Designing a minibinder against cystatin-11

Our target was cystatin-11, a member of the cystatin family from placental mammals. The site in question combined a patch of beta strands with a neighbouring loop and a short stretch of helix, offering aromatic side chains with charged ones alongside.

Here is the target's sequence: MMARPWQTPQLLLAILVALVALTHQERRKTFMSVEEVPVSEPQVIATLQFVINDFNKKSDDKYNFRIVRVLKVWKQVTDHMEYHVNMEMRRTTCQKLETTNCMFQEGELYKQIECFYSVFVVPWFEKYKILNKNCTDG

And here is the 73-residue minibinder we started from: QLEAMAAEFEALMAKDMQYPEVSKQELIFERSYFNLILAPEEEESEEKRKEKERELEELLEHMRKKLAKAEAQ

Modelled complex:
Amino acid sequence: MMARPWQTPQLLLAILVALVALTHQERRKTFMSVEEVPVSEPQVIATLQFVINDFNKKSDDKYNFRIVRVLKVWKQVTDHMEYHVNMEMRRTTCQKLETTNCMFQEGELYKQIECFYSVFVVPWFEKYKILNKNCTDG
Amino acid sequence: QLEAMAAEFEALMAKDMQYPEVSKQELIFERSYFNLILAPEEEESEEKRKEKERELEELLEHMRKKLAKAEAQ
């Protein structure tokens, strides 16, 4: 019986992958790493850009929304990376293809919403998938 | 088709794992993305299936490029 010939980095990685797979199925509610992160982190900025673009693309509203305030951001790392964001957005004067001189609307067309998003992120591949979205009128 | 693409994913994963310059952490995350793409959805429309195929093809191309770079080293 060969004991412990596999204490190489590859064996440790294989053990980690197996452990993550087993615990991931059982511990989707218990994360391996969770950390509140600042809005200034480059990956957060990229994730927020994706989220607001996705919101506007899917929205039936005539006008685009833009982010007014980011309330909180968490980074969660398991066998993948997730960003969770809570933010406020307001309707602007820009329509779907307009990108400049977008001012927040006031008066009758004023609208603010609060949204929570969970986003699956693969940074080196620059891929994002919305896992969960919950928006409320405010 | 998704079955043929999934078979290629497994083949690329196995080959990329053999090269030390390929990040094993990235391969772990790419498997998680693969699983997310293929996760069953309540709606199985033709549009959803084509979207899955497009996303999987992009992942496969990324993995092919990583393998080609590793092989050139």

Every structure and every verdict on binding here came from prediction, and nothing was measured.

At the start, the binder's second helix made most of the contacts. Its E26, I28, F29, E30 and S32 lay across the region of target V77, D79, H80 and W124, while its Y33 and L36 covered the surface around target F120. From the third helix, L59 and H62 touched target F125, and E55 and E58 formed salt bridges with target K129 and K127, respectively. A script chose the swaps, and each trial was compared with the best design up to that point, which I'll call the parent.

Trial 1. In the E71Q variant, the binder's predicted hold on the target was essentially unchanged. This position, near the end of the third helix, made no lasting contact with the target as either glutamate or glutamine, so its charge seemed to matter little. The starting design remained the parent.

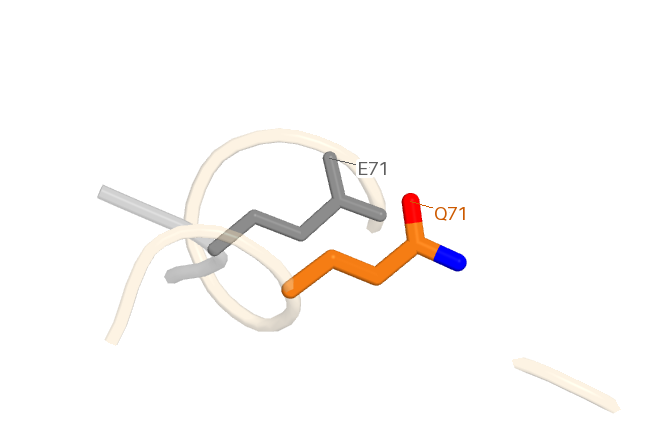
The E71Q swap, with the old side chain in gray and the new one in orange; target residues, blue in these close-ups, are too distant to appear here. In every panel, a dashed line is a polar contact in that particular model; the description keeps to bonds found in a majority of the models.

Trial 2. With F29M and F34H together, the models suggested that the binder might well bind far less avidly. Both swaps were in the second helix, where F29 had rested against target V77, D79, H80 and W124, and F34 had no regular partner on the target. The variant could not be placed reliably, so we had no new contacts to read and no way to divide the blame. The pair was dropped.

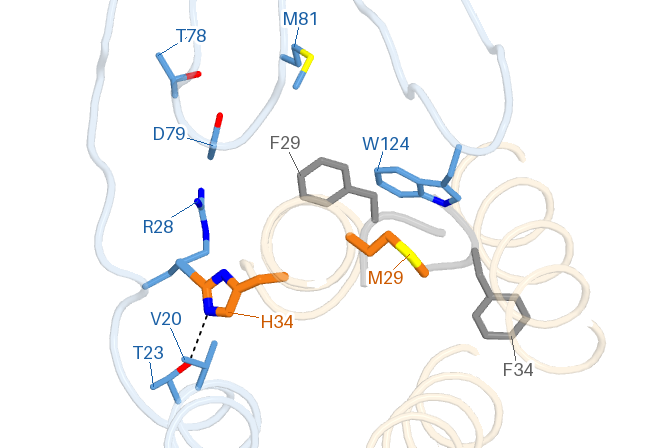
The F29M and F34H swaps, with target residues including T78, D79, M81 and W124.

Trial 3. With E58L, predicted binding weakened sharply. In the parent, this third-helix glutamate paired with target K127. Leucine has no charge to offer a lysine, and the variant found no convincing position on the target. The missing salt bridge was a plausible cause, and E58 stayed.

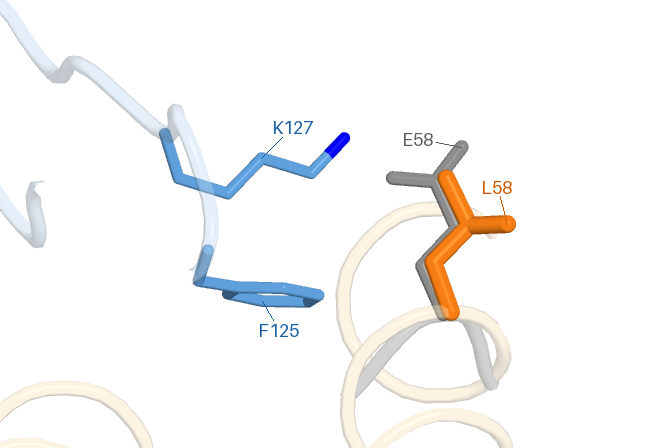
E58L laid onto the parent's pose, beside target F125 and K127.

Trial 4. The likely effect of S32N was that modelled binding got weaker. The serine, in the second helix, had hydrogen-bonded to the backbone of target D79 while fitting against H80 and F120. Asparagine can form hydrogen bonds too, but it is larger and may not have suited such a close approach to the loop. Its placement was too uncertain to tell, and the serine was kept.

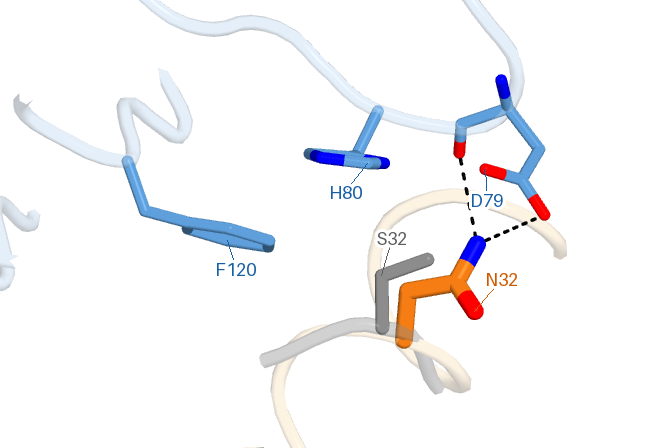
S32N with target D79, H80 and F120.

Trial 5. In the Y33M variant, the binder's computed hold on the target was much weaker. Consider how much this second-helix tyrosine had touched: target F120, V122, F125, K127 and K129. A broad ring can lie against both hydrophobic residues and the carbon stems of lysines, and a flexible methionine probably could not replace that surface. No dependable complex emerged, and the parent stood.

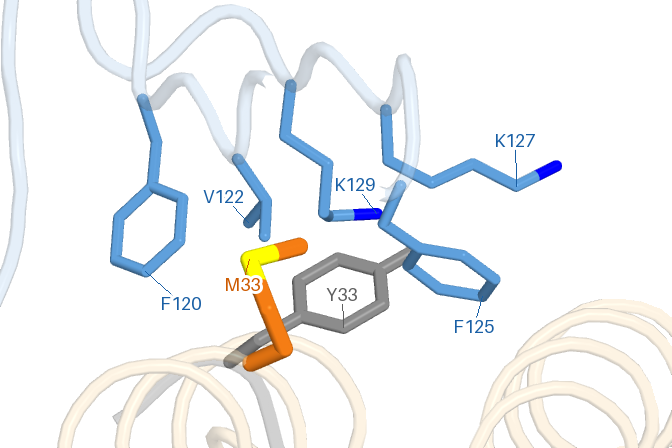
Y33M superimposed on the parent's pose, among target F120, V122, F125, K127 and K129.

Trial 6. With Y33V, the binder was expected to bind far less avidly. Valine is short, branched and less comfortable in a helix, and the models gave no clear picture of how it would meet the tyrosine's former partners. Taken with methionine, it suggested that being hydrophobic was not enough here. The tyrosine stayed.

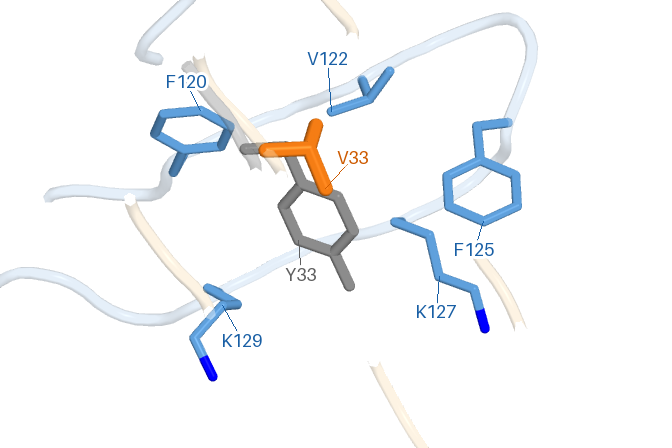
Y33V laid onto the parent's pose, with target F120, V122, F125, K127 and K129.

Trial 7. With E58W, modelled binding fell steeply. You might imagine tryptophan getting along with nearby target F125, but the swap removed the acid that paired with K127, and the binder's position became uncertain. Like leucine, this larger hydrophobic residue apparently could not make up for the charge, and it was set aside.

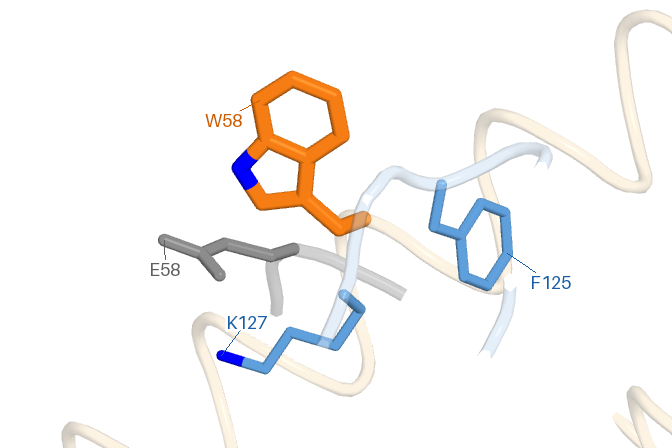
E58W near target F125 and K127.

Trial 8. The predicted effect of L36K was that binding got much weaker. This second-helix leucine had nestled against target F120, K129 and L131. Lysine would bring a positive charge onto a largely hydrophobic patch, right beside another lysine. That explanation remained an inference, since no trustworthy arrangement was found for the variant. L36 was retained.

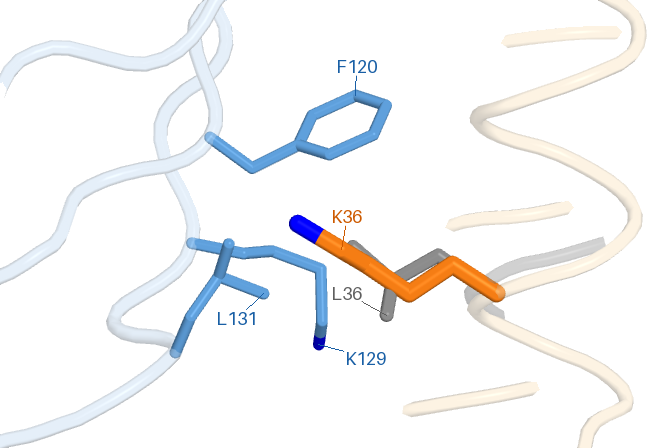
L36K overlaid on the parent's pose, facing target F120, K129 and L131.

Trial 9. In the variant carrying F29M and A39Q, the binder's predicted hold on the target was stronger. M29 kept the phenylalanine's contacts with target H80 and W124 but gave up V77 and D79, while loop position 39 had no stable contact before or after. Elsewhere, binder E30 settled against target W124 and binder I37 reached K129, whereas binder S32 lost touch with H80 and binder E55 lost its bridge to K129. Perhaps the flexible methionine let the helix sit differently, but neither swap was tried alone, so neither could claim the credit. Both went into the new parent.

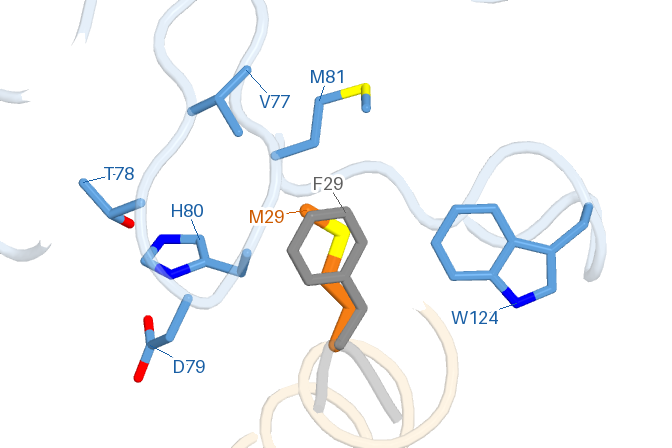
F29M with target V77, T78, D79, H80, M81 and W124.

Trial 10. With Y33V, now on the new parent, the prediction was for far less avid binding. Here the tyrosine had contacted target F120, V122, F125 and K127, and valine once more left the complex poorly defined. The need for the larger, aromatic residue seemed to carry over between parents, and the swap was discarded.

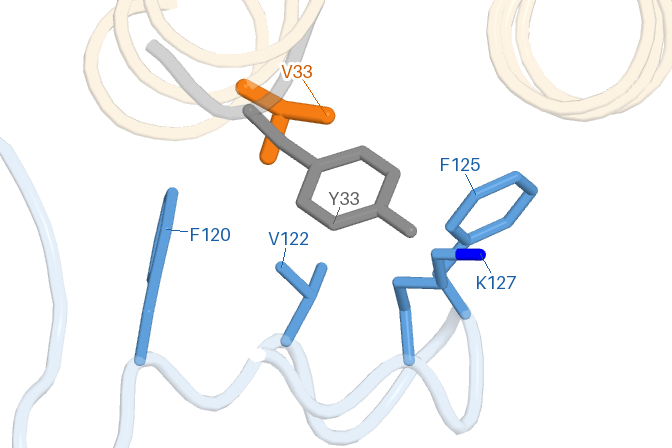
Y33V with target F120, V122, F125 and K127.

Trial 11. With E26A, computed binding weakened. The alanine, in the second helix, still touched target W124 as the glutamate had, but binder Y33 lost its contact with target F125. Shortening one side chain may therefore have shifted the packing two turns along the helix. The parent kept E26.

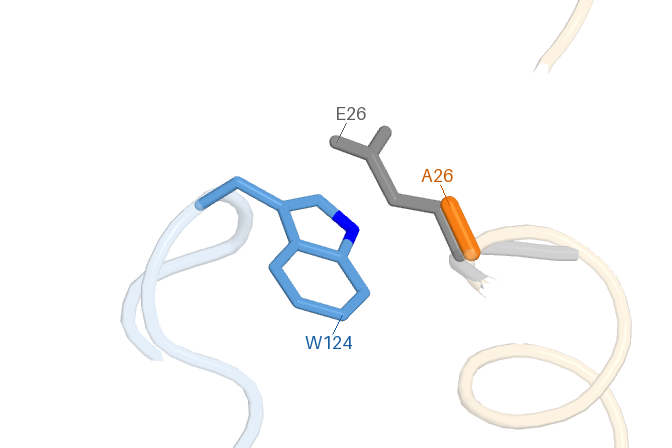
E26A beside target W124.

Trial 12. The expected effect of D16L was that binding got stronger. Neither aspartate nor leucine at this first-helix position engaged the target, yet the salt bridge from binder E55 to target K129 returned. Leucine favors helices more than aspartate does, so one reading is that it steadied the binder's own fold. D16L was carried forward, joining F29M and A39Q.

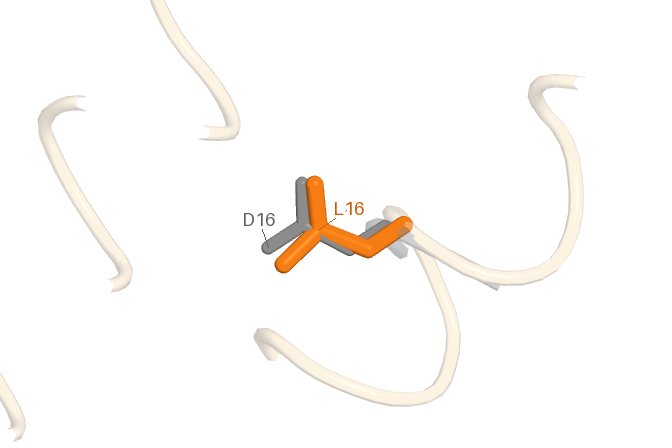
D16L, with no target residue near enough to be drawn.

Trial 13. In the S23D variant, the binder's modelled hold on the target was far weaker. This position lay in the loop before the second helix and had no persistent target contact in either form. Even so, binder S32 came away from target F120, and binder E55 parted from K129. An added negative charge in an already acidic stretch may have disturbed how the loop positioned the helix. The serine stayed.

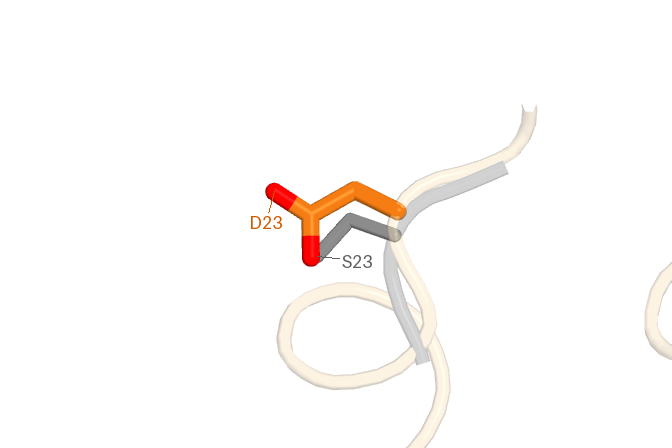
S23D, with no target residue within drawing range.

Trial 14. With E21G, the models indicated that the binder might well bind less avidly. In that same loop, neither residue made a sustained contact with the target, but binder E55 lost its bridge to K129, and binder E58 lost a contact it had been making with target F125. Glycine allows the backbone more freedom, which could have loosened the arrangement of the helices. The swap was not kept.

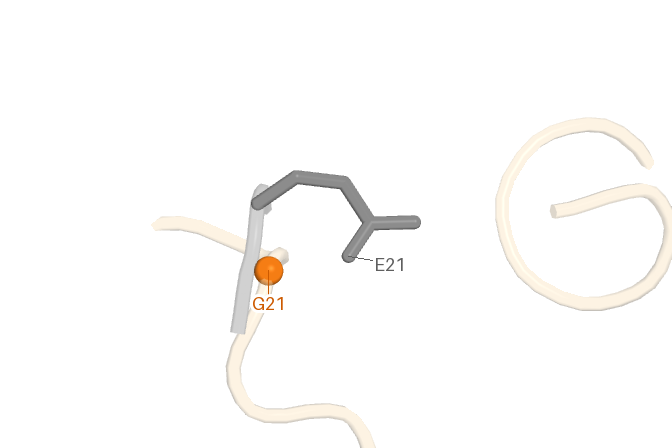
E21G, with no target residue close enough to show.

Trial 15. With E58R, predicted binding weakened greatly. The parent's glutamate leaned on target F125 and K127 and formed a salt bridge with the latter. Arginine reversed the charge, presumably repelling that lysine, and no credible binding geometry resulted. Leucine, tryptophan and arginine had all removed the acid and all fared badly, so E58 remained.

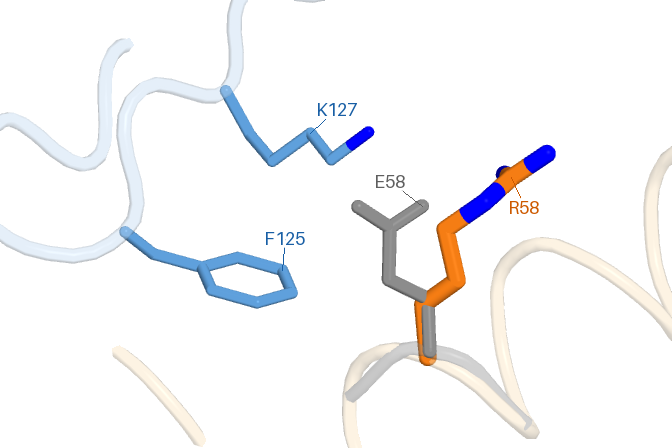
E58R with target F125 and K127.

Trial 16. The likely effect of M29V together with E30M was that computed binding got much weaker. In the second helix, M29 had touched target H80 and W124, while E30 both lay against W124 and hydrogen-bonded to it. The swaps shortened one side chain and removed the other's polar tip, and the binder could no longer be positioned with confidence. Either change, or both, could have been responsible, and neither was adopted.

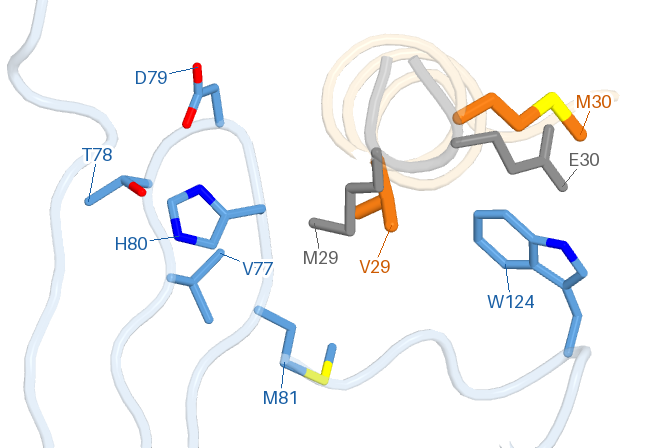
M29V and E30M with target V77, T78, D79, H80, M81 and W124.

Trial 17. In the Q1N variant, the binder's expected hold on the target was about the same. One amide replaced another at the very tip of the chain, and neither held a consistent contact with the target. The parent stayed as it was.

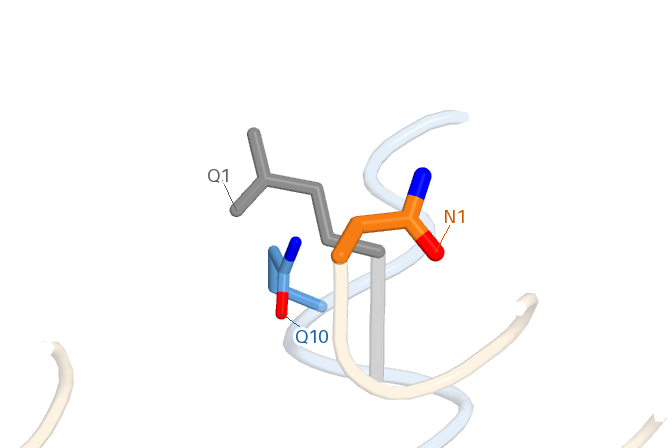
Q1N with target Q10, the parent binder laid onto the variant's pose.

Trial 18. With F34H, the predictions said that the binder might well bind more avidly. Neither residue at this second-helix position had a regular target partner, and two contacts disappeared elsewhere: binder I37 with target K129, and binder E58 with target F125. The contacts did not explain the gain. Notice, though, that M29 and H34 had fared very badly together in trial 2, and the difference now was the presence of L16 and Q39. This variant became the parent.

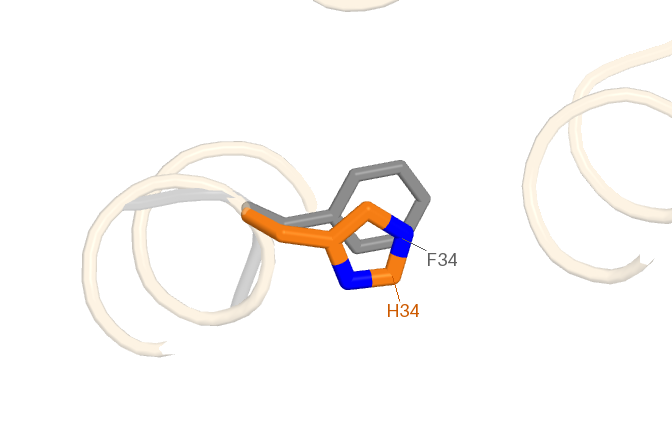
F34H, with no target residue near enough to appear.

Trial 19. With E26Y, modelled binding dropped markedly. The glutamate had rested against target W124, and although a tyrosine could in principle stack there, the variant had no well-defined place on the target. Since alanine had also done worse, the glutamate's shape or charge may have mattered, with the bulky ring perhaps adding a poor fit. The swap was rejected.

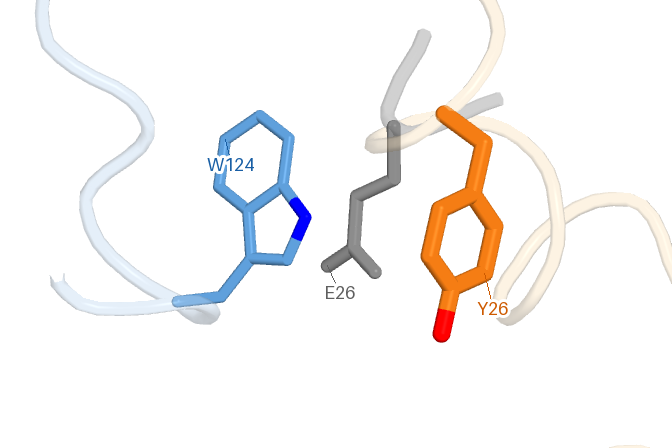
E26Y laid onto the parent's pose, next to target W124.

The best design overall was therefore the one from trial 18, carrying D16L, F29M, F34H and A39Q. It was predicted to bind far better than the starting design, and its interface was modelled with confidence.

Here is its sequence: QLEAMAAEFEALMAKLMQYPEVSKQELIMERSYHNLILQPEEEESEEKRKEKERELEELLEHMRKKLAKAEAQ

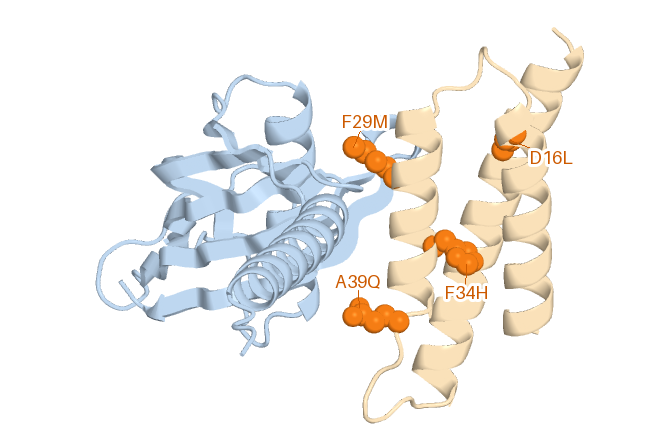
The whole final complex, with the target in pale blue, the binder in pale orange, and the side chains changed by D16L, F29M, F34H and A39Q as orange spheres.

So what did this target want from a binder? At the centre, the predictions favored tyrosine at binder position 33, spread across target F120, V122, F125, K127 and K129, and a hydrophobic leucine at 36 against F120, K129 and L131. Beside them, they favored a small serine at 32, bonded to the backbone of target D79. Around target W124, the best design kept glutamates at 26 and 30 and had a methionine at 29 that also reached H80 and M81, although 29 and 30 were never changed alone. On the third helix, an acid at 58 facing target K127 was strongly preferred. Binder E55, bridging to K129, and L59 and H62, against F125, were part of the interface but were never tested directly, nor was I28 against target D79.

The predictions argued against replacing the ring at 33 with an aliphatic chain, putting a positive charge at 36, enlarging 32, or giving up the glutamates at 26 and 58. They also made positions away from the target matter, favoring leucine at 16 and, in a suitable background, histidine at 34, while disfavoring glycine at 21 and aspartate at 23 in the loop leading into the main binding helix.